Client: The target is the Nudix hydrolase domain of Escherichia coli NudC, an NAD-capped RNA hydrolase: PQIAPCIIVAIRRDDSILLAQHTRHRNGVHTVLAGFVEVGETLEQAVAREVMEESGIKVKNLRYVTSQPWPFPQSLMTAFMAEYDSGDIVIDPKELLEANWYRYDDLPLLPPPGTVARRLIEDT

The starting antibody Fv, numbered sequentially along each chain, is: VH: EVQLVQSGAEVKKPGESLKISCKGSGYTFTRLFIGWVRQMPGKGLEWMGIIDPDESLTRYSPSFQGQVTISADKSITTAYLQWSSLKASDTAMYYCAREATPPGPGDLDLWGQGTLVTVSS VL: DIVMTQTPLSSPVTLGQPASISCRSSQSLGPLFFGLGLSWLQQRPGQPPRLLIYEVSNRASGVPDRFSGSGAGTDFTLKISRVEAEDVGVYYCMQRRQAPITFGGGTKVEIK

Here is the predicted structure of the unmutated complex.
């Protein structure tokens, strides 16, 4: 069986959330971080690694939220919430155009309502 | 100049093998998937399958599983669609199209010009 | 597999008049992780398909604002507010909610 596990993670700090514009997104949409799990990793290890690689941030207090099959090719998306622990944002420009802390009362353009990404952003 | 350029039209006989190509340029080839779509003469569109060219992971439509092989060579930014033994019913136009990976929008936003494959005795 | 049913099969339209194309899915096309799984493609005569509308209602780059998409659940609509000669072709809805990707049977828009 060839199921590629993936993680997505919403990272909170106080009244803000880390959002990024990915290199493949159109129209300025900002969303949470995501990446594939590598051989030998737990899901939690993949979260920590991807967040560090893409944004330079360390996180703590990971909490599993939900999962959903992603049909292309055969992925299992696993959604987490995390809290900011330490570090300043340093983006990986191969993956992200921009990343920042956005206050919940001043959010940028988001994924459509009802998507899991939107739910993660909106759940406090 | 972001584009997908496909190999030229093919005229083949039943039982022959064939490998057609789709070369991507103007973007980071390994960050997006390549899908293949068949359009039989005068008919609609049929999704055949998809490949992640970075990991060489494929998924086929059940209708095409075992009928074709999808592959890629990321060093030359090229995806392939291959038959080991063509049938007359394989006569069709074949398109490659680019698909976003997570967390992308997941659309077929860039299409090749098509490769006409004609299989007749 | 999710079956996509388009109506009408053919839509002859007078230049400058509106056109409306309906697409119905056999299952709800509720949201994916990052987006909505319904798109519209345009295929002009002799050309490859091109992406017209993504995520139900967003126009792809270079698509005129006379094209609009709407819908939710199992029912979706593409509208052309004022048909122009360049709009002739076949329009397909496409679902990406689950594999395999499936398309509607197509609607041919032509000038009468």
């Amino acid at each position: 069986p060839q199921i590629a596990p993936c993680i997505i993670v919403a990272i909170r700090r106080d009244d803000s959330i880390l959002l990024a514009q990915h290199t493949r997104h159109r129209n300025g949409v900002h969303t949470v971080l995501a990446g594939f799990v590598e051989v030998g990793e737990t899901l939690e290890q993949a979260v920590a690694r991807e967040v560090m690689e893409e944004s330079g941030i360390k996180v703590k207090n990971l909490r599993y939220v939900t999962s959903q099959p992603w049909p292309f090719p055969q992925s299992l998306m696993t959604a987490f919430m995390a809290e900011y622990d330490s570090g300043d944002i340093v983006i990986d420009p191969k993956e992200l155009l921009e990343a920042n802390w956005y206050r919940y009362d001043d959010l940028p353009l988001l994924p459509p309502p009802g998507t899991v990404a939107r739910r993660l952003i909106e759940d406090t | 100049e972001v584009q997908l350029v496909q190999s030229g039209a093919e005229v083949k006989k039943p039982g022959e093998s064939l490998k057609i190509s789709c070369k991507g340029s103007g973007y980071t080839f390994t960050r997006l998937f390549i899908g293949w779509v068949r359009q039989m003469p005068g008919k609609g569109l049929e999704w055949m399958g998809i490949i992640d060219p970075d990991e060489s992971l494929t998924r086929y439509s059940p209708s095409f599983q075992g009928q074709v092989t999808i592959s890629a060579d990321k060093s030359i930014t090229t995806a392939y669609l291959q038959w080991s033994s063509l049938k007359a019913s394989d006569t069709a136009m074949y398109y490659c199209a680019r698909e976003a990976t997570p967390p992308g929008p997941g659309d077929l936003d860039l299409w090749g010009q098509g490769t006409l494959v004609t299989v007749s005795s | 597999d999710i079956v996509m049913t388009q109506t009408p099969l053919s839509s002859p339209v007078t230049l400058g008049q509106p056109a409306s194309i309906s697409c119905r899915s056999s299952q709800s096309l509720g949201p994916l992780f990052f987006g909505l799984g319904l798109s519209w493609l345009q295929q002009r005569p002799g050309q490859p398909p091109r992406l017209l509308i993504y995520e139900v209602s967003n126009r792809a780059s270079g698509v005129p604002d006379r094209f609009s998409g709407s819908g939710a659940g199992t029912d979706f609509t593409l509208k052309i507010s004022r048909v122009e000669a360049e709009d002739v072709g076949v329009y397909y809805c496409m679902q990406r909610r689950q594999a395999p990707i499936t398309f509607g049977g197509g609607t041919k828009v032509e000038i009468k």

Consultant: Every structure and binding effect here is a computed prediction, not a measurement.

Client: The first mutant introduces heavy Asp107Gly with light Leu32Ile and Arg96Gln. What happens to binding?

Consultant: Predicted binding decreases. Neither this mutant nor the starting design docks reliably, so contacts cannot explain why. The start remains the current lead.

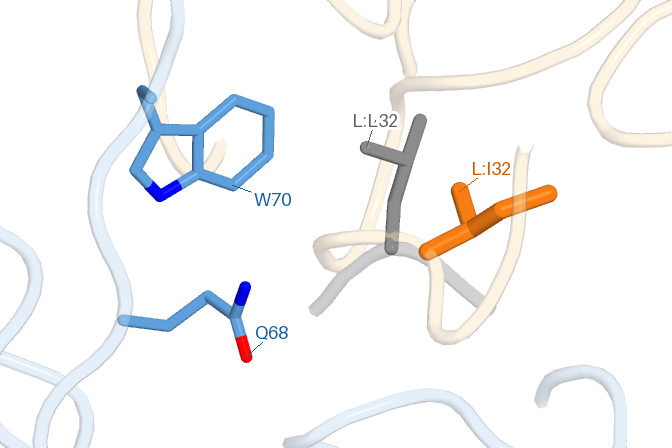
Light Leu32Ile near target Gln68 and Trp70, with the old side chain gray, the new one orange and target residues blue. Only one of the repeated predictions is pictured each time, with dashes for its possible hydrogen bonds; the text follows the consensus of the predictions, so the two can differ.

Client: Would heavy Glu99Met with light Arg96Ser and Arg97Glu disrupt binding?

Consultant: No, predicted binding improves greatly, making this the current lead. A definite pose emerges, with heavy Met99 against target Trp70 and Phe72, while light Ser96 and Glu97 graze target Phe72 and Pro71 respectively. Methionine plausibly suits that aromatic patch better than a charged glutamate, though the three substitutions share the credit.

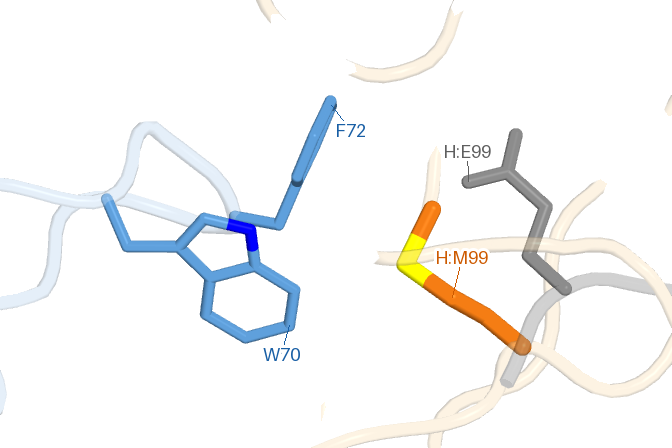
Heavy Glu99Met beside target Trp70 and Phe72.

Client: Is it a worse binder after heavy Pro53Leu, Glu55Asp and Pro105Asn with light Gly30Glu?

Consultant: Heavy Glu55 brushes target Val39, and heavy Pro105 target Arg24 and Trp70; the others lack steady contacts. The mutant is predicted to bind better and becomes the current lead. Heavy Asn105 only grazes target Trp70, so the benefit may be indirect: heavy Asp52 and Leu57 now meet target Pro73, and heavy Arg31 trades its salt bridges for packing against target Phe36.

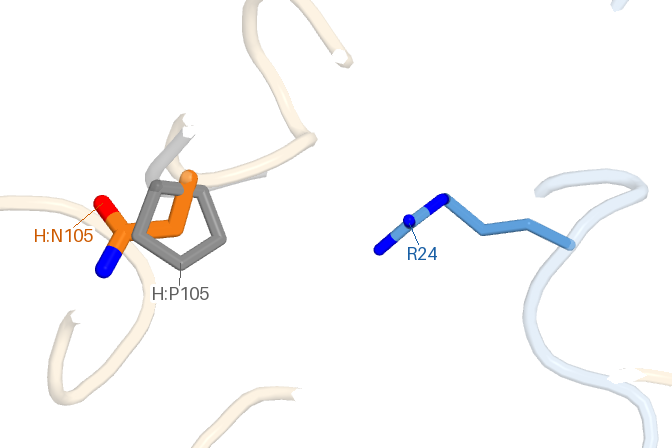
Heavy Pro105Asn near target Arg24.

Client: Suppose light Pro31His, Phe33Ala and Phe34Asp are introduced. What happens?

Consultant: Light Pro31 rests on target Gly114 and Thr115, and the phenylalanines cover a patch around target Ile8. Expect little change, so the current lead stays. Light Ala33 keeps the backbone hydrogen bonds to target Val116 and Ala117, while light His31 and Asp34 reach target Pro112 and Pro111. Backbone pairing may matter more here than bulk.

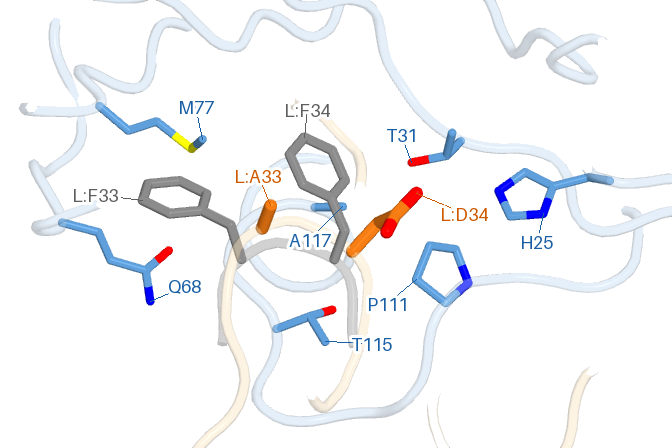
Light Phe33Ala and Phe34Asp among target Gln68, Met77, Pro111 and Ala117.

Client: What is the expected effect of heavy Tyr27Glu, Phe33Trp and Pro102Ile with light Gln98Tyr?

Consultant: Heavy Tyr27 touches target Lys94, heavy Phe33 and Pro102 share target Phe36 and Trp70, and light Gln98 is peripheral. Binding is expected to diminish. Heavy Glu27 forms a salt bridge and heavy Trp33 keeps its contacts, but heavy Ile102 leaves the hydrophobic patch for target His22, perhaps because proline shapes that loop.

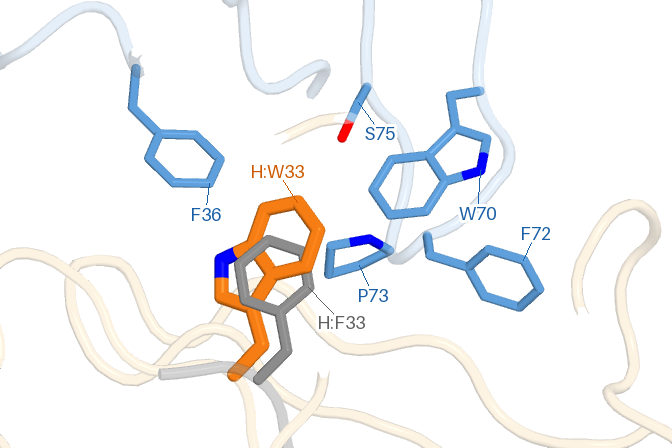
Heavy Phe33Trp with target Phe36, Trp70, Phe72 and Pro73.

Client: Tell me what heavy Ile50Gln with light Phe33Leu, Glu97Leu and Ile101Tyr does to affinity.

Consultant: Heavy Ile50 contacts target Pro73, light Ile101 target Phe72, and light Phe33 the patch around target Ile8; light Glu97 is marginal. Predicted affinity falls sharply. Light Leu33 misses target Ile8, and heavy Asp52 and Leu57 lose target Pro73. Heavy Gln50 and light Tyr101 add contacts, but may be too polar or bulky beside target Phe72.

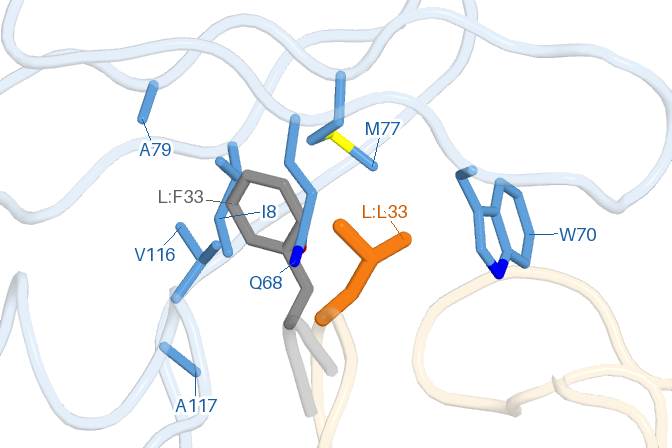
Light Phe33Leu among target Ile8, Gln68, Trp70 and Met77.

Client: Next come heavy Phe33Trp, Ala100Pro and Thr101Ser. What happens to binding?

Consultant: Heavy Phe33 and Thr101 lean on target Phe36, while heavy Ala100 skims target Arg24 and Trp70. Modelled binding decreases greatly. Heavy Trp33 again keeps its partners, but heavy Ser101 hardly reaches target Phe36. Losing a methyl group and stiffening the neighboring backbone may unsettle the loop.

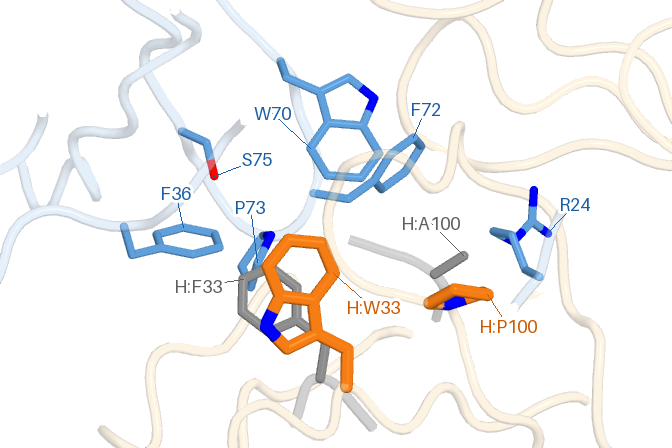
Heavy Phe33Trp and Ala100Pro near target Arg24, Phe36 and Trp70.

Client: Would heavy Leu57Glu with light Phe33Arg and Gln98Leu disrupt binding?

Consultant: Heavy Leu57 touches target Gln2 and Pro73, light Phe33 lies among target Ile8, Met77 and Ala79, and light Gln98 grazes target Pro71 and Phe72. Predicted binding improves, and this becomes the current lead. Heavy Glu57 hydrogen-bonds to the backbone of target Gln2. Light Arg33 keeps the backbone pairing and lies along target Gln68, Trp70 and Met77, while light Leu98 stays peripheral. The new bond and arginine's liking for aromatic rings may both help.

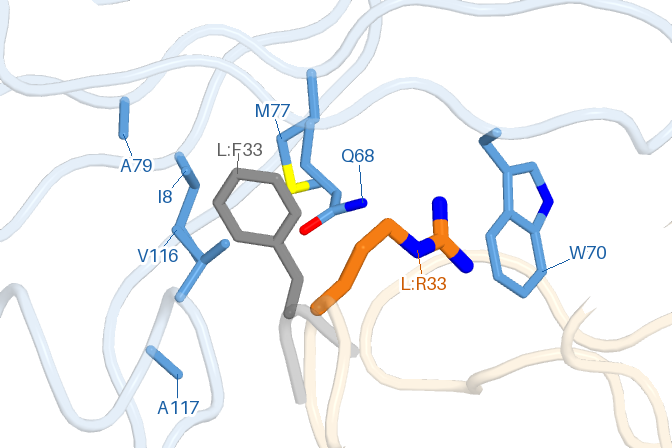
Light Phe33Arg among target Ile8, Gln68, Trp70 and Met77.

Client: Is it worse than the current lead after heavy Glu57Trp and Asn105Met with light Ser96Tyr?

Consultant: Heavy Glu57 holds target Pro1 and Gln2, and heavy Asn105 rests on target Trp70, which light Ser96 brushes. Yes, it is predicted to bind far worse. Heavy Trp57 gains contacts, but heavy Met105 moves to target Arg24 and the pose shifts. Added bulk may dislodge neighbors from target Pro71 and Pro73.

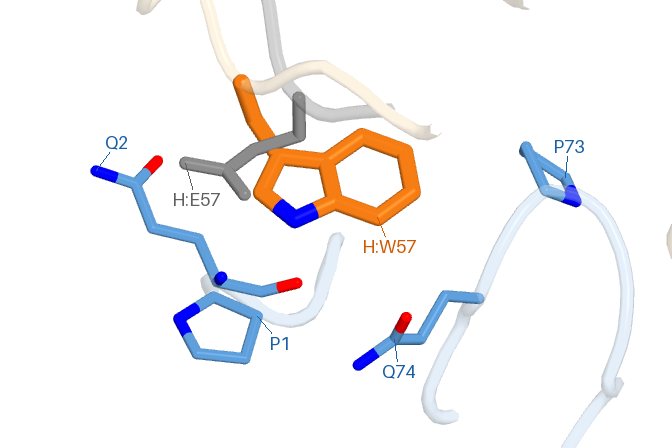
Heavy Glu57Trp beside target Pro1, Gln2, Pro73 and Gln74.

Client: Suppose heavy Phe33Val, Ala100Gln and Asp109Tyr go in with light Ala99Gln. What then?

Consultant: Heavy Phe33 contacts target Phe36 and Pro73, and light Ala99 target Pro71 and Phe72. Heavy Asp109 forms a salt bridge with target Arg24, which heavy Ala100 skims. Binding would probably weaken greatly. No reliable pose remains; removing both an aromatic ring and a charge partner is a possible cause.

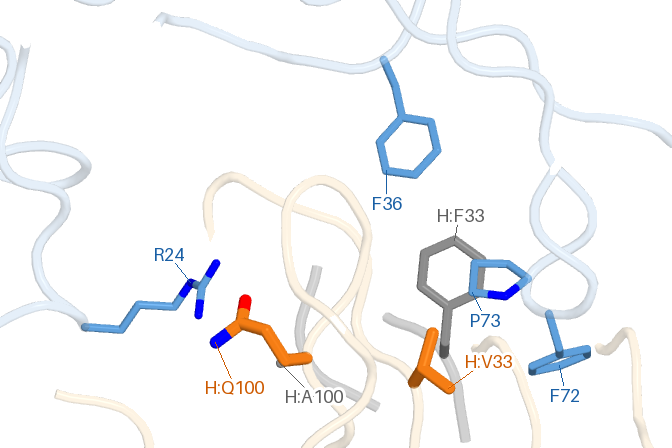
Heavy Phe33Val and Ala100Gln near target Arg24, Phe36 and Pro73.

Client: Briefly, what is the expected effect of heavy Ile50Leu with light Gly35Trp and Ile101Asp?

Consultant: Both isoleucines press against target Phe72, and light Gly35 skims target Pro112 and Thr115. Binding is expected to diminish severely, with no dependable pose. Tryptophan may not fit glycine's space, and aspartate is a poor partner for a phenyl ring.

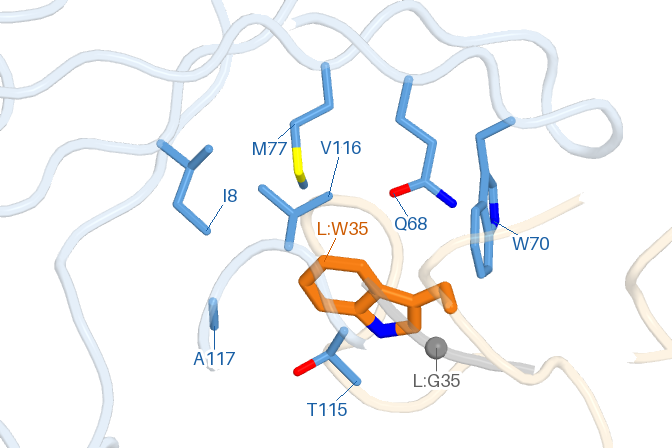
Light Gly35Trp near target Trp70, Met77 and Thr115, with the old binder overlaid on the new pose.

Client: Tell me what heavy Arg59Val with light Pro31Asn and Tyr54Asp does to affinity.

Consultant: Heavy Arg59 hydrogen-bonds to the target backbone at Pro71 and Pro73, as light Tyr54 does at target Arg24; light Pro31 covers target Gly114 and Thr115. Computed affinity drops steeply. Light Asp54 gains a salt bridge to target Arg24 and light Asn31 reaches target Pro112, but those backbone bonds vanish, which probably costs more.

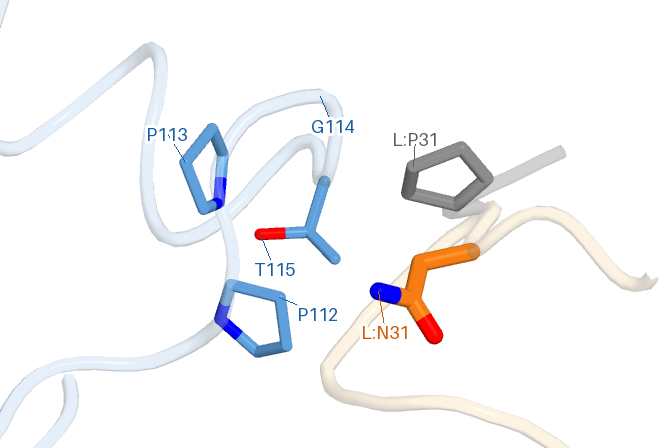
Light Pro31Asn beside target Pro112 through Thr115.

Client: This mutant carries heavy Arg59Asn and Asp107Gln with light Leu32Thr and Glu97Ile. What happens to binding?

Consultant: Besides heavy Arg59's bonds, heavy Asp107 pairs with target Arg24 and light Leu32 meets target Gln68 and Val116; light Glu97 is marginal. Predicted binding decreases greatly, and the pose becomes uncertain. Asparagine may be too short, and glutamine cannot form the salt bridge.

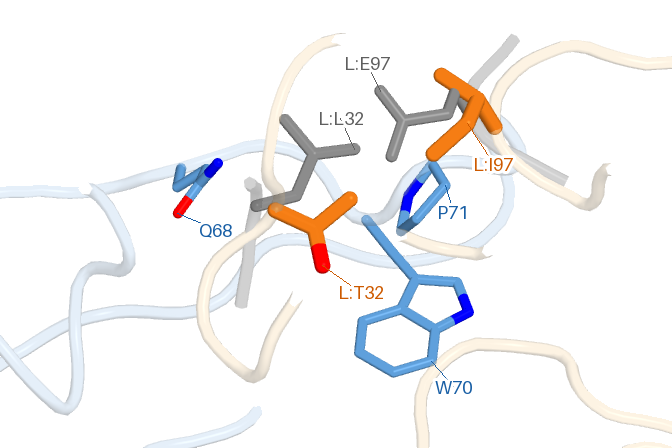
Light Leu32Thr and Glu97Ile near target Gln68, Trp70 and Pro71.

Client: Would heavy Arg59Trp and Asp109Lys with light Leu32Tyr and Asn58Ser disrupt binding?

Consultant: In order, the old residues engage target Pro71 and Pro73, Arg24, Gln68 and Val116, and Asn27. Yes, severe disruption is predicted. Without a trustworthy pose I can only infer that lysine repels target Arg24 and tryptophan cannot reproduce arginine's bonds.

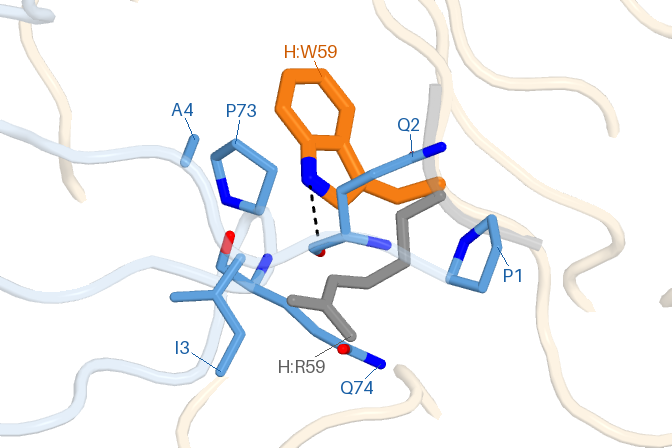
Heavy Arg59Trp near target Gln2, Pro73 and Gln74, with the old binder overlaid on the new pose.

Client: Is it a worse binder after heavy Arg59Lys with light Asn58Tyr and Leu98Ser?

Consultant: Heavy Arg59 grips the target backbone, light Asn58 hydrogen-bonds to target Asn27, and light Leu98 brushes target Phe72. No, predicted binding is about the same, and the current lead stays. Heavy Lys59 keeps the bond to target Pro73, and light Tyr58 rests on target Asn27 and Val29. A long, positive hydrogen-bond donor seems an adequate stand-in for arginine.

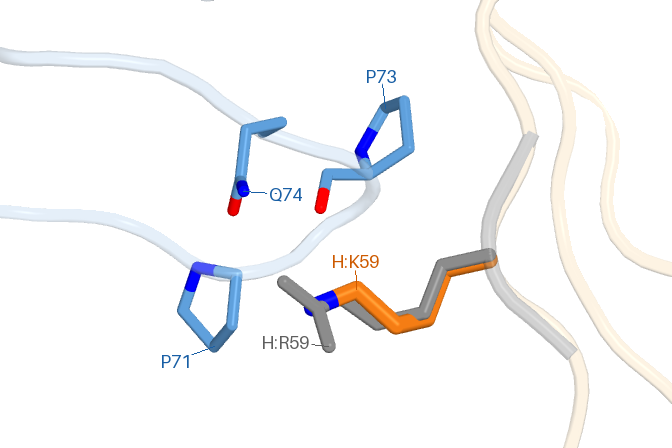
Heavy Arg59Lys beside target Pro71, Pro73 and Gln74.

Client: Suppose heavy Phe33Tyr, Arg59Phe and Met99Phe are introduced. What happens?

Consultant: All three old residues hold the target's Pro71–Pro73 loop. Binding would probably weaken greatly, and no convincing pose survives. Phenylalanine cannot supply arginine's hydrogen bonds, and the added rings may crowd the loop.

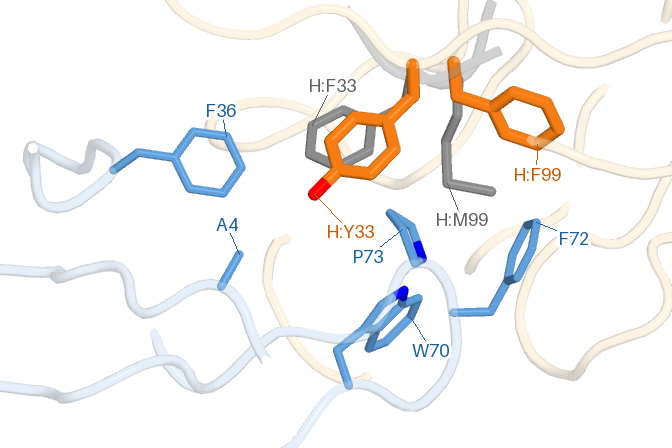
Heavy Phe33Tyr and Met99Phe among target Phe36, Trp70, Phe72 and Pro73.

Client: What is the expected effect of heavy Asp107Glu with light Arg33Phe and Leu98Gln?

Consultant: Heavy Asp107 pairs with target Arg24, light Arg33 lies against target Trp70, and light Leu98 is peripheral. Binding is expected to diminish. Heavy Glu107 keeps the salt bridge, while light Phe33 exchanges target Trp70 for Ile8 and its neighbors. That suggests arginine suits this site better, though the substitution is not isolated.

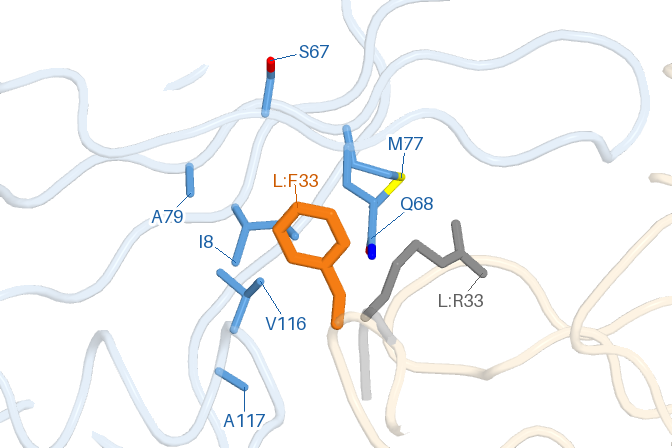
Light Arg33Phe among target Ile8, Ser67, Gln68 and Met77.

Client: Which design comes out best?

Consultant: The eighth mutant, predicted to bind far better than the start. It carries heavy Pro53Leu, Glu55Asp, Leu57Glu, Glu99Met and Pro105Asn, with light Gly30Glu, Phe33Arg, Arg96Ser, Arg97Glu and Gln98Leu: VH: EVQLVQSGAEVKKPGESLKISCKGSGYTFTRLFIGWVRQMPGKGLEWMGIIDLDDSETRYSPSFQGQVTISADKSITTAYLQWSSLKASDTAMYYCARMATPPGNGDLDLWGQGTLVTVSS VL: DIVMTQTPLSSPVTLGQPASISCRSSQSLEPLRFGLGLSWLQQRPGQPPRLLIYEVSNRASGVPDRFSGSGAGTDFTLKISRVEAEDVGVYYCMQSELAPITFGGGTKVEIK

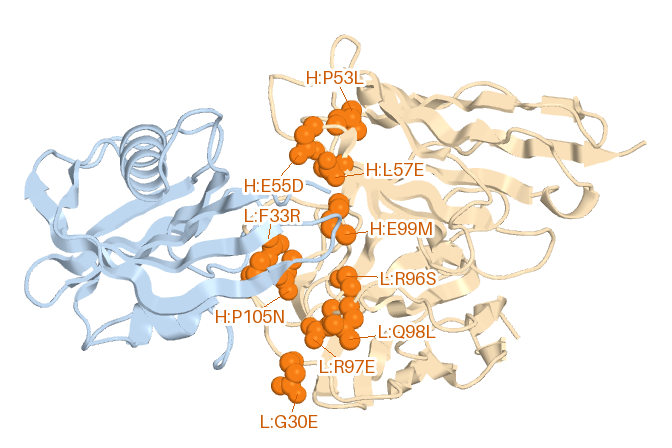
The final complex, with the target pale blue, the binder pale orange and side chains that differ from the start as orange spheres.

Client: What does this target want from a binder?

Consultant: The predictions favor a snug hydrophobic cradle for target Pro71, Phe72 and Pro73, built from heavy Phe33, Trp47, Ile50 and Met99 and light Ala99 and Ile101. Beside it they favor arginine or lysine at heavy 59 and glutamate at heavy 57, bonding to the target backbone. Heavy Thr101 and Pro102 cover target Phe36, while acidic heavy Asp107 and Asp109 join light Tyr54 around target Arg24. Light 32 and 33 pair backbone to backbone with target Val116 and Ala117, and arginine appears preferable at light 33.

Because the substitutions come in groups, individual roles remain inferences. Still, the predictions argue against crowding the cradle or putting charge inside it, placing short or aromatic residues at heavy 59, and removing the acids that face target Arg24.